User: The target is UPF0235 protein SAE02_22440 from Alphaproteobacteria: MPFKPVADGVRIAVRLTPKASRNAIAGIASSGQGETVLKVMVTAVPEAGKANEALIKLLAKEWGIAKSSISLVAGATDRNKIVHVAGDAADLMARLSHGGVIRTDT

The starting antibody Fv is: VH: EVKLQESGPSLVKPSQTLSLTCSVTGDSITSDFWSWIRQFPGNRLEYMGFVSPSGSTRYNPSLKSRISITRDTSKNQYYLDLNSVTTEDTAVYYCANGNLDYWGQGTTVTVSS VL: DIELTQSPATLSVTPGNSVSISCRASQSVLNYLQRHNLFWYQQKSHESPRLLIKYASTLVSGIPSRFSGSGSGTDFTLSINSVETEDLAVYFCQQDKSFPLTFGGGTKLEIK

This is the structural model for those sequences.
Amino acid sequence: MPFKPVADGVRIAVRLTPKASRNAIAGIASSGQGETVLKVMVTAVPEAGKANEALIKLLAKEWGIAKSSISLVAGATDRNKIVHVAGDAADLMARLSHGGVIRTDT
Amino acid sequence: EVKLQESGPSLVKPSQTLSLTCSVTGDSITSDFWSWIRQFPGNRLEYMGFVSPSGSTRYNPSLKSRISITRDTSKNQYYLDLNSVTTEDTAVYYCANGNLDYWGQGTTVTVSS
Amino acid sequence: DIELTQSPATLSVTPGNSVSISCRASQSVLNYLQRHNLFWYQQKSHESPRLLIKYASTLVSGIPSRFSGSGSGTDFTLSINSVETEDLAVYFCQQDKSFPLTFGGGTKLEIK
């Protein structure tokens, strides 16, 4: 899973595709060597700032969280990014890893 | 196996606070999300809100400002308080876990003068 | 809020026959992990709901194999093959794709 708990939230490995046909989270993919990434597409151009802003907006909408709790930690000019979501790590891991509003067993 | 049991008064007067307890056995209250759901006459189910493993809460907007969910980890219990009730709050109240696969038996609360 | 509309409201069946219950969501319940956050419950008289089907189509352990779920996106079906008298109940769909969690209005299955 591309989600890793940290003391003040969750870090997420993201592969961003700008200038896509639609804004969407395209799923989980292998990034090689046992690593995984969250694939995200945005229609915004690949210019610095615009695609990153669209990414944050899309994630905030998908997860129902404030944009201000989402920030880039790494990869501002790279398609491979690390995103930080601020909050309780255990609650966020449960929500984000299962794709539902509250924890559900698989 | 997780077991949940609701308790509290069966009759509450309008304008008062409805207060219910859910007693949980077979799991720690801090290990899961814990829910309150109610069922109105005529079968309609309404999800009311939850308390998270960290103690955070989230409430159905339809109930905002009237609902409070709390817990006591030493008793392994969590609670529902619903303020300023009316006859429209008459329902069967259920507690349930985060997956909604373990439910209490339900407790009928009637709001009447 | 994601509204879930069930049809029919009431269904009457002779034991041994098969039935289908429809649940339509006002928005897609497909999550970004490619699972449908759609669940089916059975509620018999004077009982709490019992989970039958998780993620649209996965039968819960201990539930009879005559129950099955299907569908995708916004349109879902609970099927009961060869209905038995013990299946007399109200059936609900439920979503947890978006908060608040919501339930369908229920389908009452009556046995002739």

Where do they meet?

Expert: The Fv sits across the target's helical stretch around D91 to H98, the following loop through D105, and a nearby patch including F3, I25, L38 and W63. Binder residues carry VH or VL here, other residues are the target's, and numbering is sequential along each chain. All structures and binding effects are computed, with no experimental test.

User: The first step is Y to M at VL position 32. What happens?

Expert: VL Y32 packs against F3, I25, L38, E62, W63, L96 and G99, and hydrogen bonds to the L96 backbone. The replacement is predicted to impair binding greatly, leaving no reliable pose. Methionine probably cannot reproduce the ring's broad packing and polar tip.

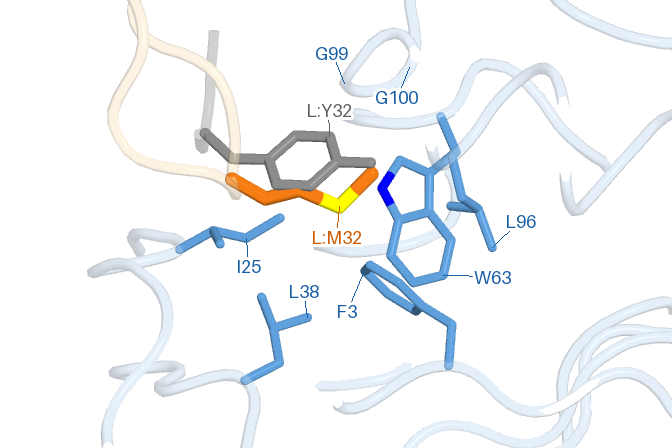
VL Y to M at position 32 near F3, I25 and W63, with the old side chain gray, the new one orange and target residues blue. Each close-up shows one of several predicted models, with close polar atoms joined by dashes; the text goes by what most predictions agree on, which may be fewer bonds.

User: And that replacement together with S to F at VH position 35?

Expert: VH S35 only grazes I102. Again the models predict greatly impaired binding and settle on no arrangement. The methionine could account for this alone, so the phenylalanine's effect is unknown.

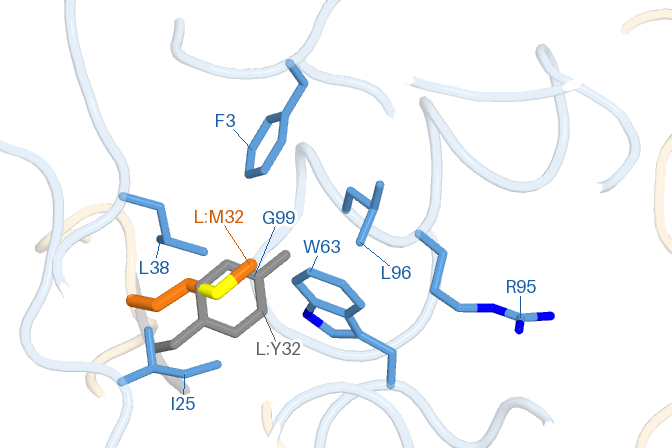
VL Y to M at position 32 near L38, W63 and L96.

User: What about Y to F at VL position 32, with P to H at VH position 53?

Expert: VL Y32 fills the patch described, while VH P53 brushes D91. The pair is predicted to impair binding severely, with no dependable pose. Phenylalanine keeps the ring, hinting that the hydroxyl matters, though the histidine may share responsibility.

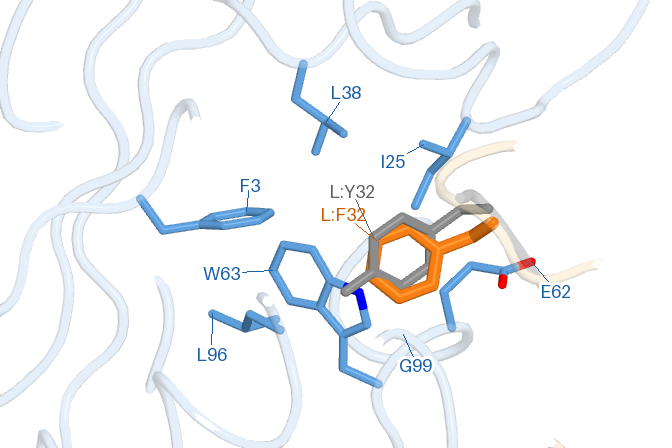
VL Y to F at position 32 near F3, W63 and L96.

User: Y to L at VL position 32, with S to G at VH position 56?

Expert: Besides the tyrosine's contacts, this involves a faint one between VH S56 and D91. Predicted binding is heavily impaired and the placement uncertain. Hydrophobicity alone seems insufficient here, although the glycine is not tested separately.

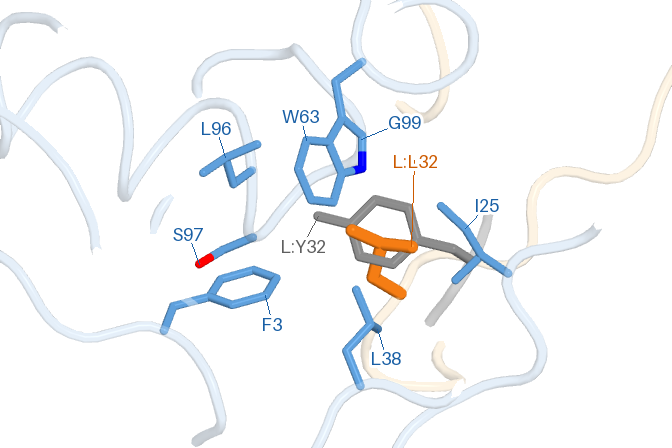
VL Y to L at position 32 near I25, L38 and W63.

User: P to A at VH position 53, with R to A at VL position 35?

Expert: VH P53 lies lightly against D91, and VL R35 hydrogen bonds to the H98 backbone. These replacements are predicted to impair binding greatly, and no trustworthy complex emerges. Losing that bond or the proline's rigidity could contribute.

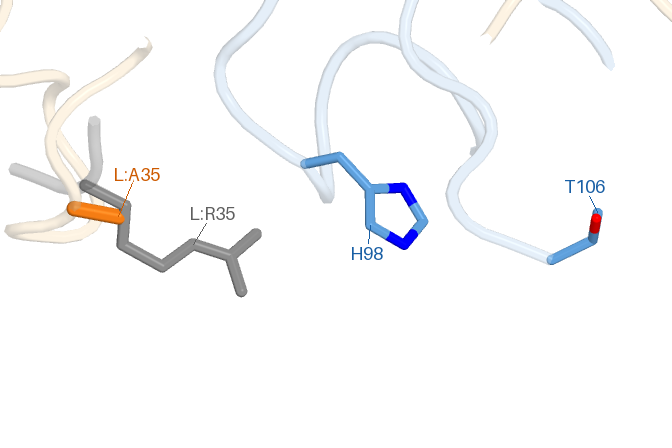
VL R to A at position 35 near H98 and T106.

User: S to N at VH position 54, G to V at VH position 98, and F to I at VL position 99?

Expert: VH S54 packs on D88 and hydrogen bonds to D91, VH G98 skims I102 and R103, and VL F99 rests on V101. A large impairment of binding is predicted, without a clear pose. Three contacts change together, so the cause is unresolved.

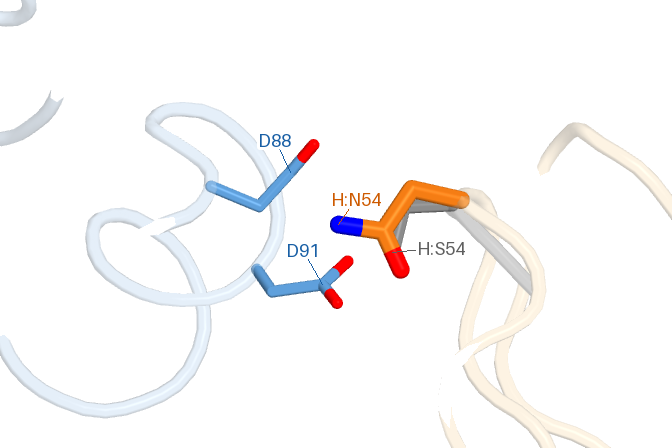
VH S to N at position 54 near D88 and D91, overlaid on the earlier design's pose.

User: L to I at VL position 33?

Expert: VL L33 packs against I28, H98 and G99. Isoleucine is predicted to improve binding and enters the baseline. It keeps H98 and G99 while VL Y32 takes over I28, although VH N99 loses a hydrogen bond to D105. The different branching may let the neighboring tyrosine settle more fully.

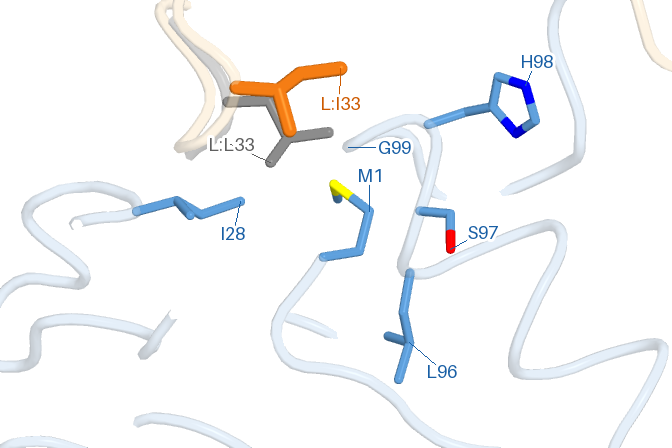
VL L to I at position 33 near I28, H98 and G99.

User: F to Y at VH position 33?

Expert: In the new baseline, VH F33 lies against R95 and I102. The replacement is predicted to impair binding, so it is set aside. Tyrosine retains that packing and hydrogen bonds to the D91 backbone, and VL Y41 gains a bond to R103. These contacts do not explain the decline.

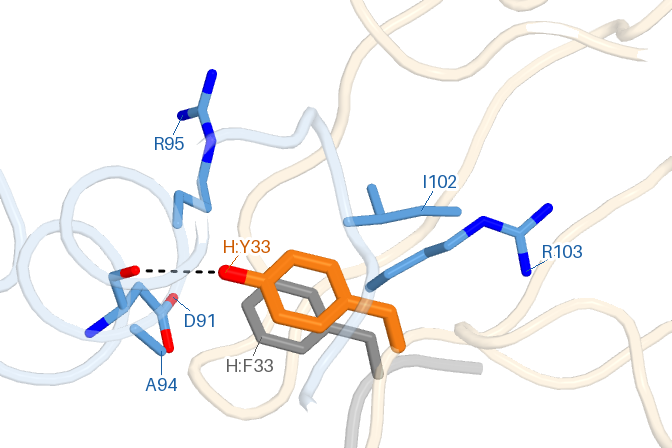
VH F to Y at position 33 near D91, R95 and I102.

User: The same replacement, plus D to R at VL position 96?

Expert: VH F33 has the packing just described, and VL D96 makes a backbone-to-backbone hydrogen bond with V101. Together they are predicted to impair binding sharply, with no convincing pose. Reversing the charge may unsettle the loop in this setting.

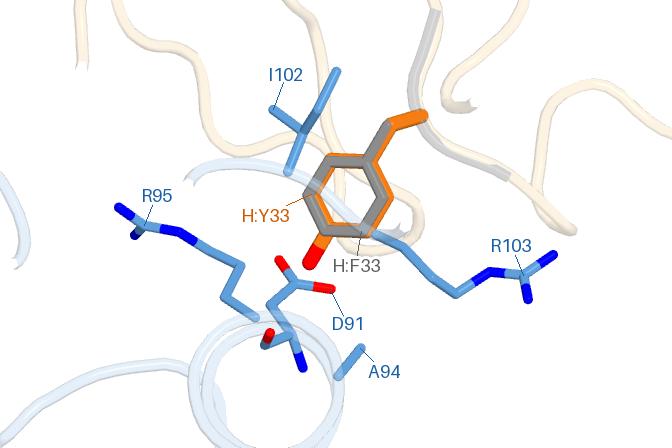
VH F to Y at position 33 near R95 and I102, overlaid on the earlier design's pose.

User: S to V at VH position 54, with K to R at VL position 97?

Expert: VH S54 contacts D88 and hydrogen bonds to D91, while VL K97 forms a salt bridge with E62. Modeled binding is greatly impaired, and the pose is unresolved. Arginine preserves the charge but valine removes a hydroxyl, making valine the likelier, unproven cause.

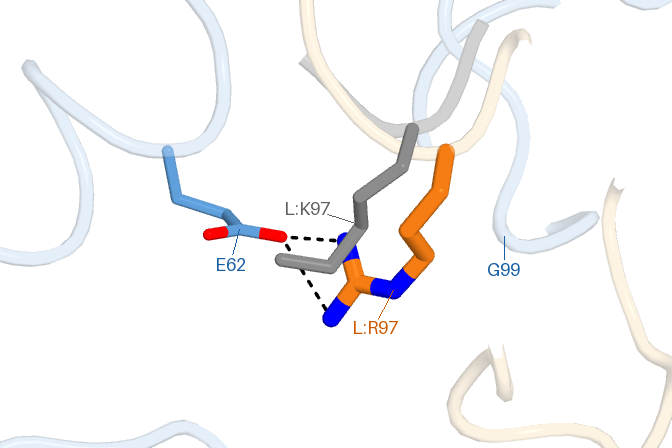
VL K to R at position 97 near E62 and G99.

User: D to N at VH position 32, F to Y at VH position 33, and D to R at VL position 96?

Expert: VH D32 has no steady contact, VH F33 packs on R95 and I102, and VL D96 bonds to the V101 backbone. This combination is predicted to improve binding greatly, and all three join the baseline. VH Y33 hydrogen bonds to D91 and packs on R95, I102 and R103. VH N32 just reaches R103, and VL R96 only grazes V101.

The asparagine is the sole difference from the earlier pair, so it is decisive in this combination. Its faint contact does not explain why, but removing a negative charge may ease the loop's approach to acidic D91.

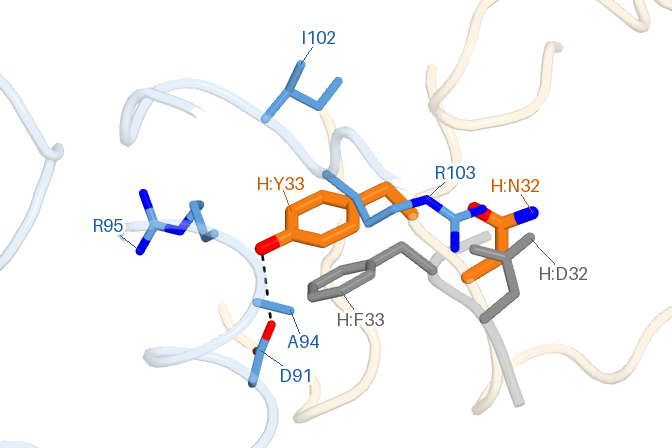
VH D to N at position 32 and F to Y at position 33 near D91, R95 and R103.

User: P to L at VH position 53, with Q to G at VL position 34?

Expert: VH P53 barely meets D91, and VL Q34 has no stable contact. The pair is predicted to improve binding, so both are kept. VH L53 and VH Y33 now pack on D91, VL Y32 on W63, and VL I33 on S97. VL G34 makes no steady contact. Leucine may add useful surface and glycine may relax its loop, but their contributions cannot be separated.

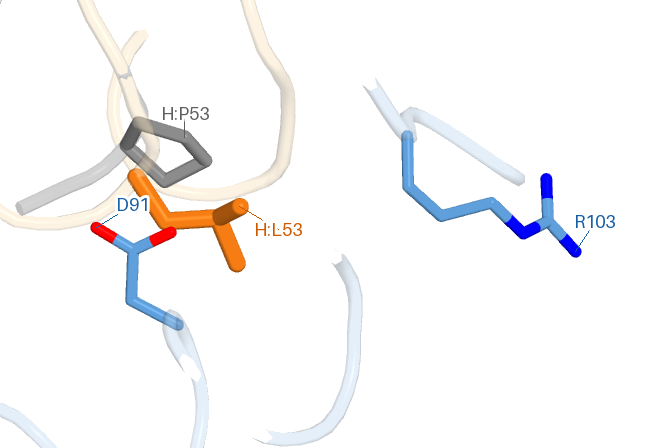
VH P to L at position 53 near D91 and R103.

User: D to N at VH position 27, with N to Y at VH position 97?

Expert: Neither original residue touches the target consistently. Predicted binding is essentially unchanged, and the baseline stays. VH S56 gains a hydrogen bond to D91, but neither new side chain engages the target, which probably explains the indifference.

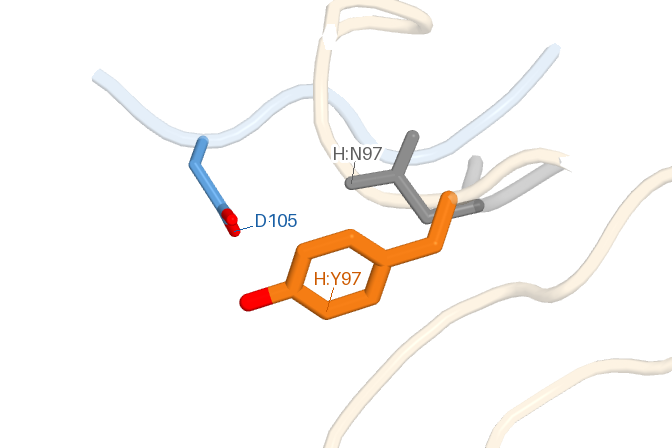
VH N to Y at position 97 near D105.

User: R to Y at VH position 58, with I to Y at VL position 33?

Expert: VH R58 hydrogen bonds to the K61 and E62 backbones and packs on G64, despite the like charge of nearby R95. VL I33 packs on S97 and H98. The step is predicted to impair binding greatly. VH Y58 packs on and bonds to R95, while VL Y33 adds M1, I28, G99 and a bond to the S97 backbone. However, the arginine's bonds vanish, and three VH residues lose contacts with D91. The added packing apparently cannot compensate.

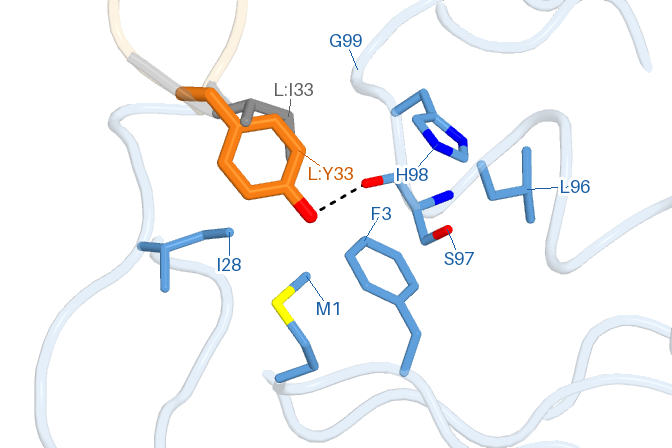
VL I to Y at position 33 near M1, I28, S97 and H98.

User: F to S at VH position 50?

Expert: VH F50 packs against I102. Serine is predicted to impair binding substantially. It hardly reaches I102, and VH Y33 and VH L53 stop packing on D91, although VH R58 gains a bond to the V101 backbone. The ring probably both covers I102 and supports its neighbors.

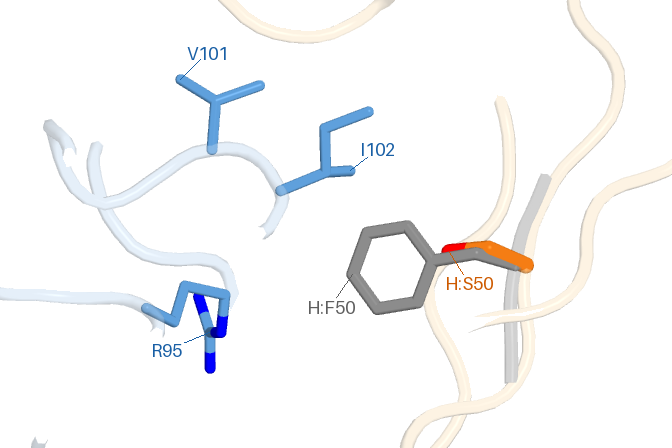
VH F to S at position 50 near R95, V101 and I102.

User: R to L at VH position 58, N to S at VH position 99, and Y to D at VL position 32?

Expert: VH R58 holds the K61 and E62 backbones, and VH N99 packs on T104 and bonds to its backbone. VL Y32 now spans F3, I25, G27, I28, L38, W63 and G99, bonding to W63 and the L96 and G100 backbones. The prediction is severely impaired binding with no credible pose. Placing a charge in that hydrophobic patch is probably costly, though either other replacement could contribute.

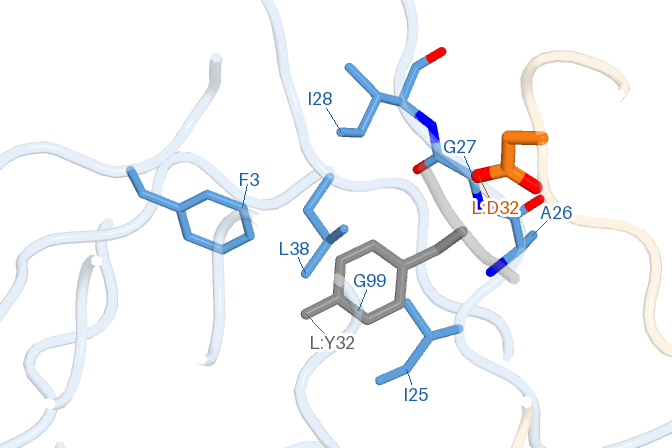
VL Y to D at position 32 near F3, I25 and L38, overlaid on the earlier design's pose.

User: R to K at VH position 58?

Expert: The arginine bonds to the K61 and E62 backbones and rests on G64. Lysine is predicted to impair binding greatly. It packs on G64 and bonds to that backbone instead. A few hydrogen bonds appear elsewhere, but VL Y32 loses G27 and G100, and VH L53 loses D91. Charge alone seems inadequate, since arginine's forked tip can bridge several backbone oxygens.

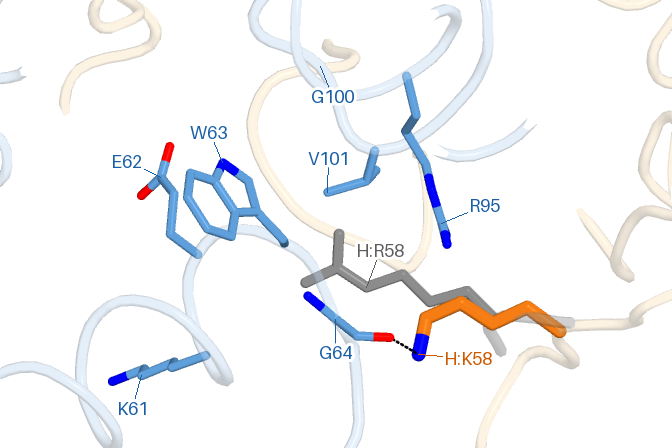
VH R to K at position 58 near K61, E62 and G64.

User: Which design is best overall, and what does this target want?

Expert: The baseline from step 12, predicted to improve binding greatly over the start, with a confidently modeled interface. It carries VH N32, VH Y33, VH L53, VL I33, VL G34 and VL R96: VH: EVKLQESGPSLVKPSQTLSLTCSVTGDSITSNYWSWIRQFPGNRLEYMGFVSLSGSTRYNPSLKSRISITRDTSKNQYYLDLNSVTTEDTAVYYCANGNLDYWGQGTTVTVSS VL: DIELTQSPATLSVTPGNSVSISCRASQSVLNYIGRHNLFWYQQKSHESPRLLIKYASTLVSGIPSRFSGSGSGTDFTLSINSVETEDLAVYFCQQRKSFPLTFGGGTKLEIK

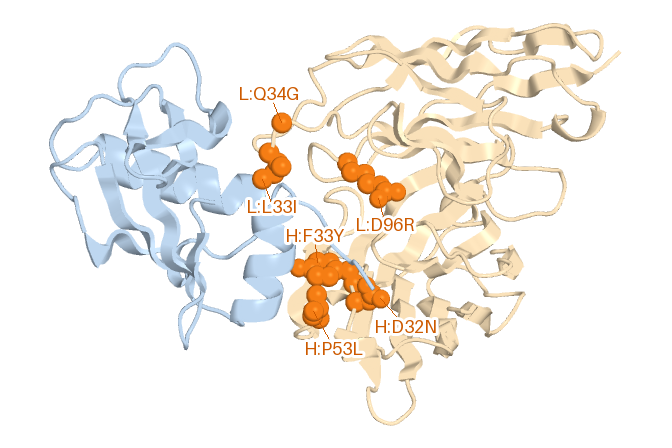
The final complex, with the target pale blue, the binder pale orange and side chains differing from the start as orange spheres.

The predictions favor tyrosine at VL 32, filling the hydrophobic patch around F3 and W63 while hydrogen bonding, with isoleucine beside it at VL 33. They favor an aromatic ring at VH 50 over I102 and arginine at VH 58 against the K61 and E62 backbones. Around D91, they favor hydroxyls from VH S52, VH S54 and VH Y33, plus packing from VH L53. That tyrosine helps only in the combination with VH N32 and VL R96. VH N99, VL F99 and VL L101 complete the modeled hold on the V101 to T104 loop.

They argue against replacing VL Y32, shrinking VH F50, or treating lysine as equivalent to VH R58. Extra contacts are not expected to pay when they displace these anchors.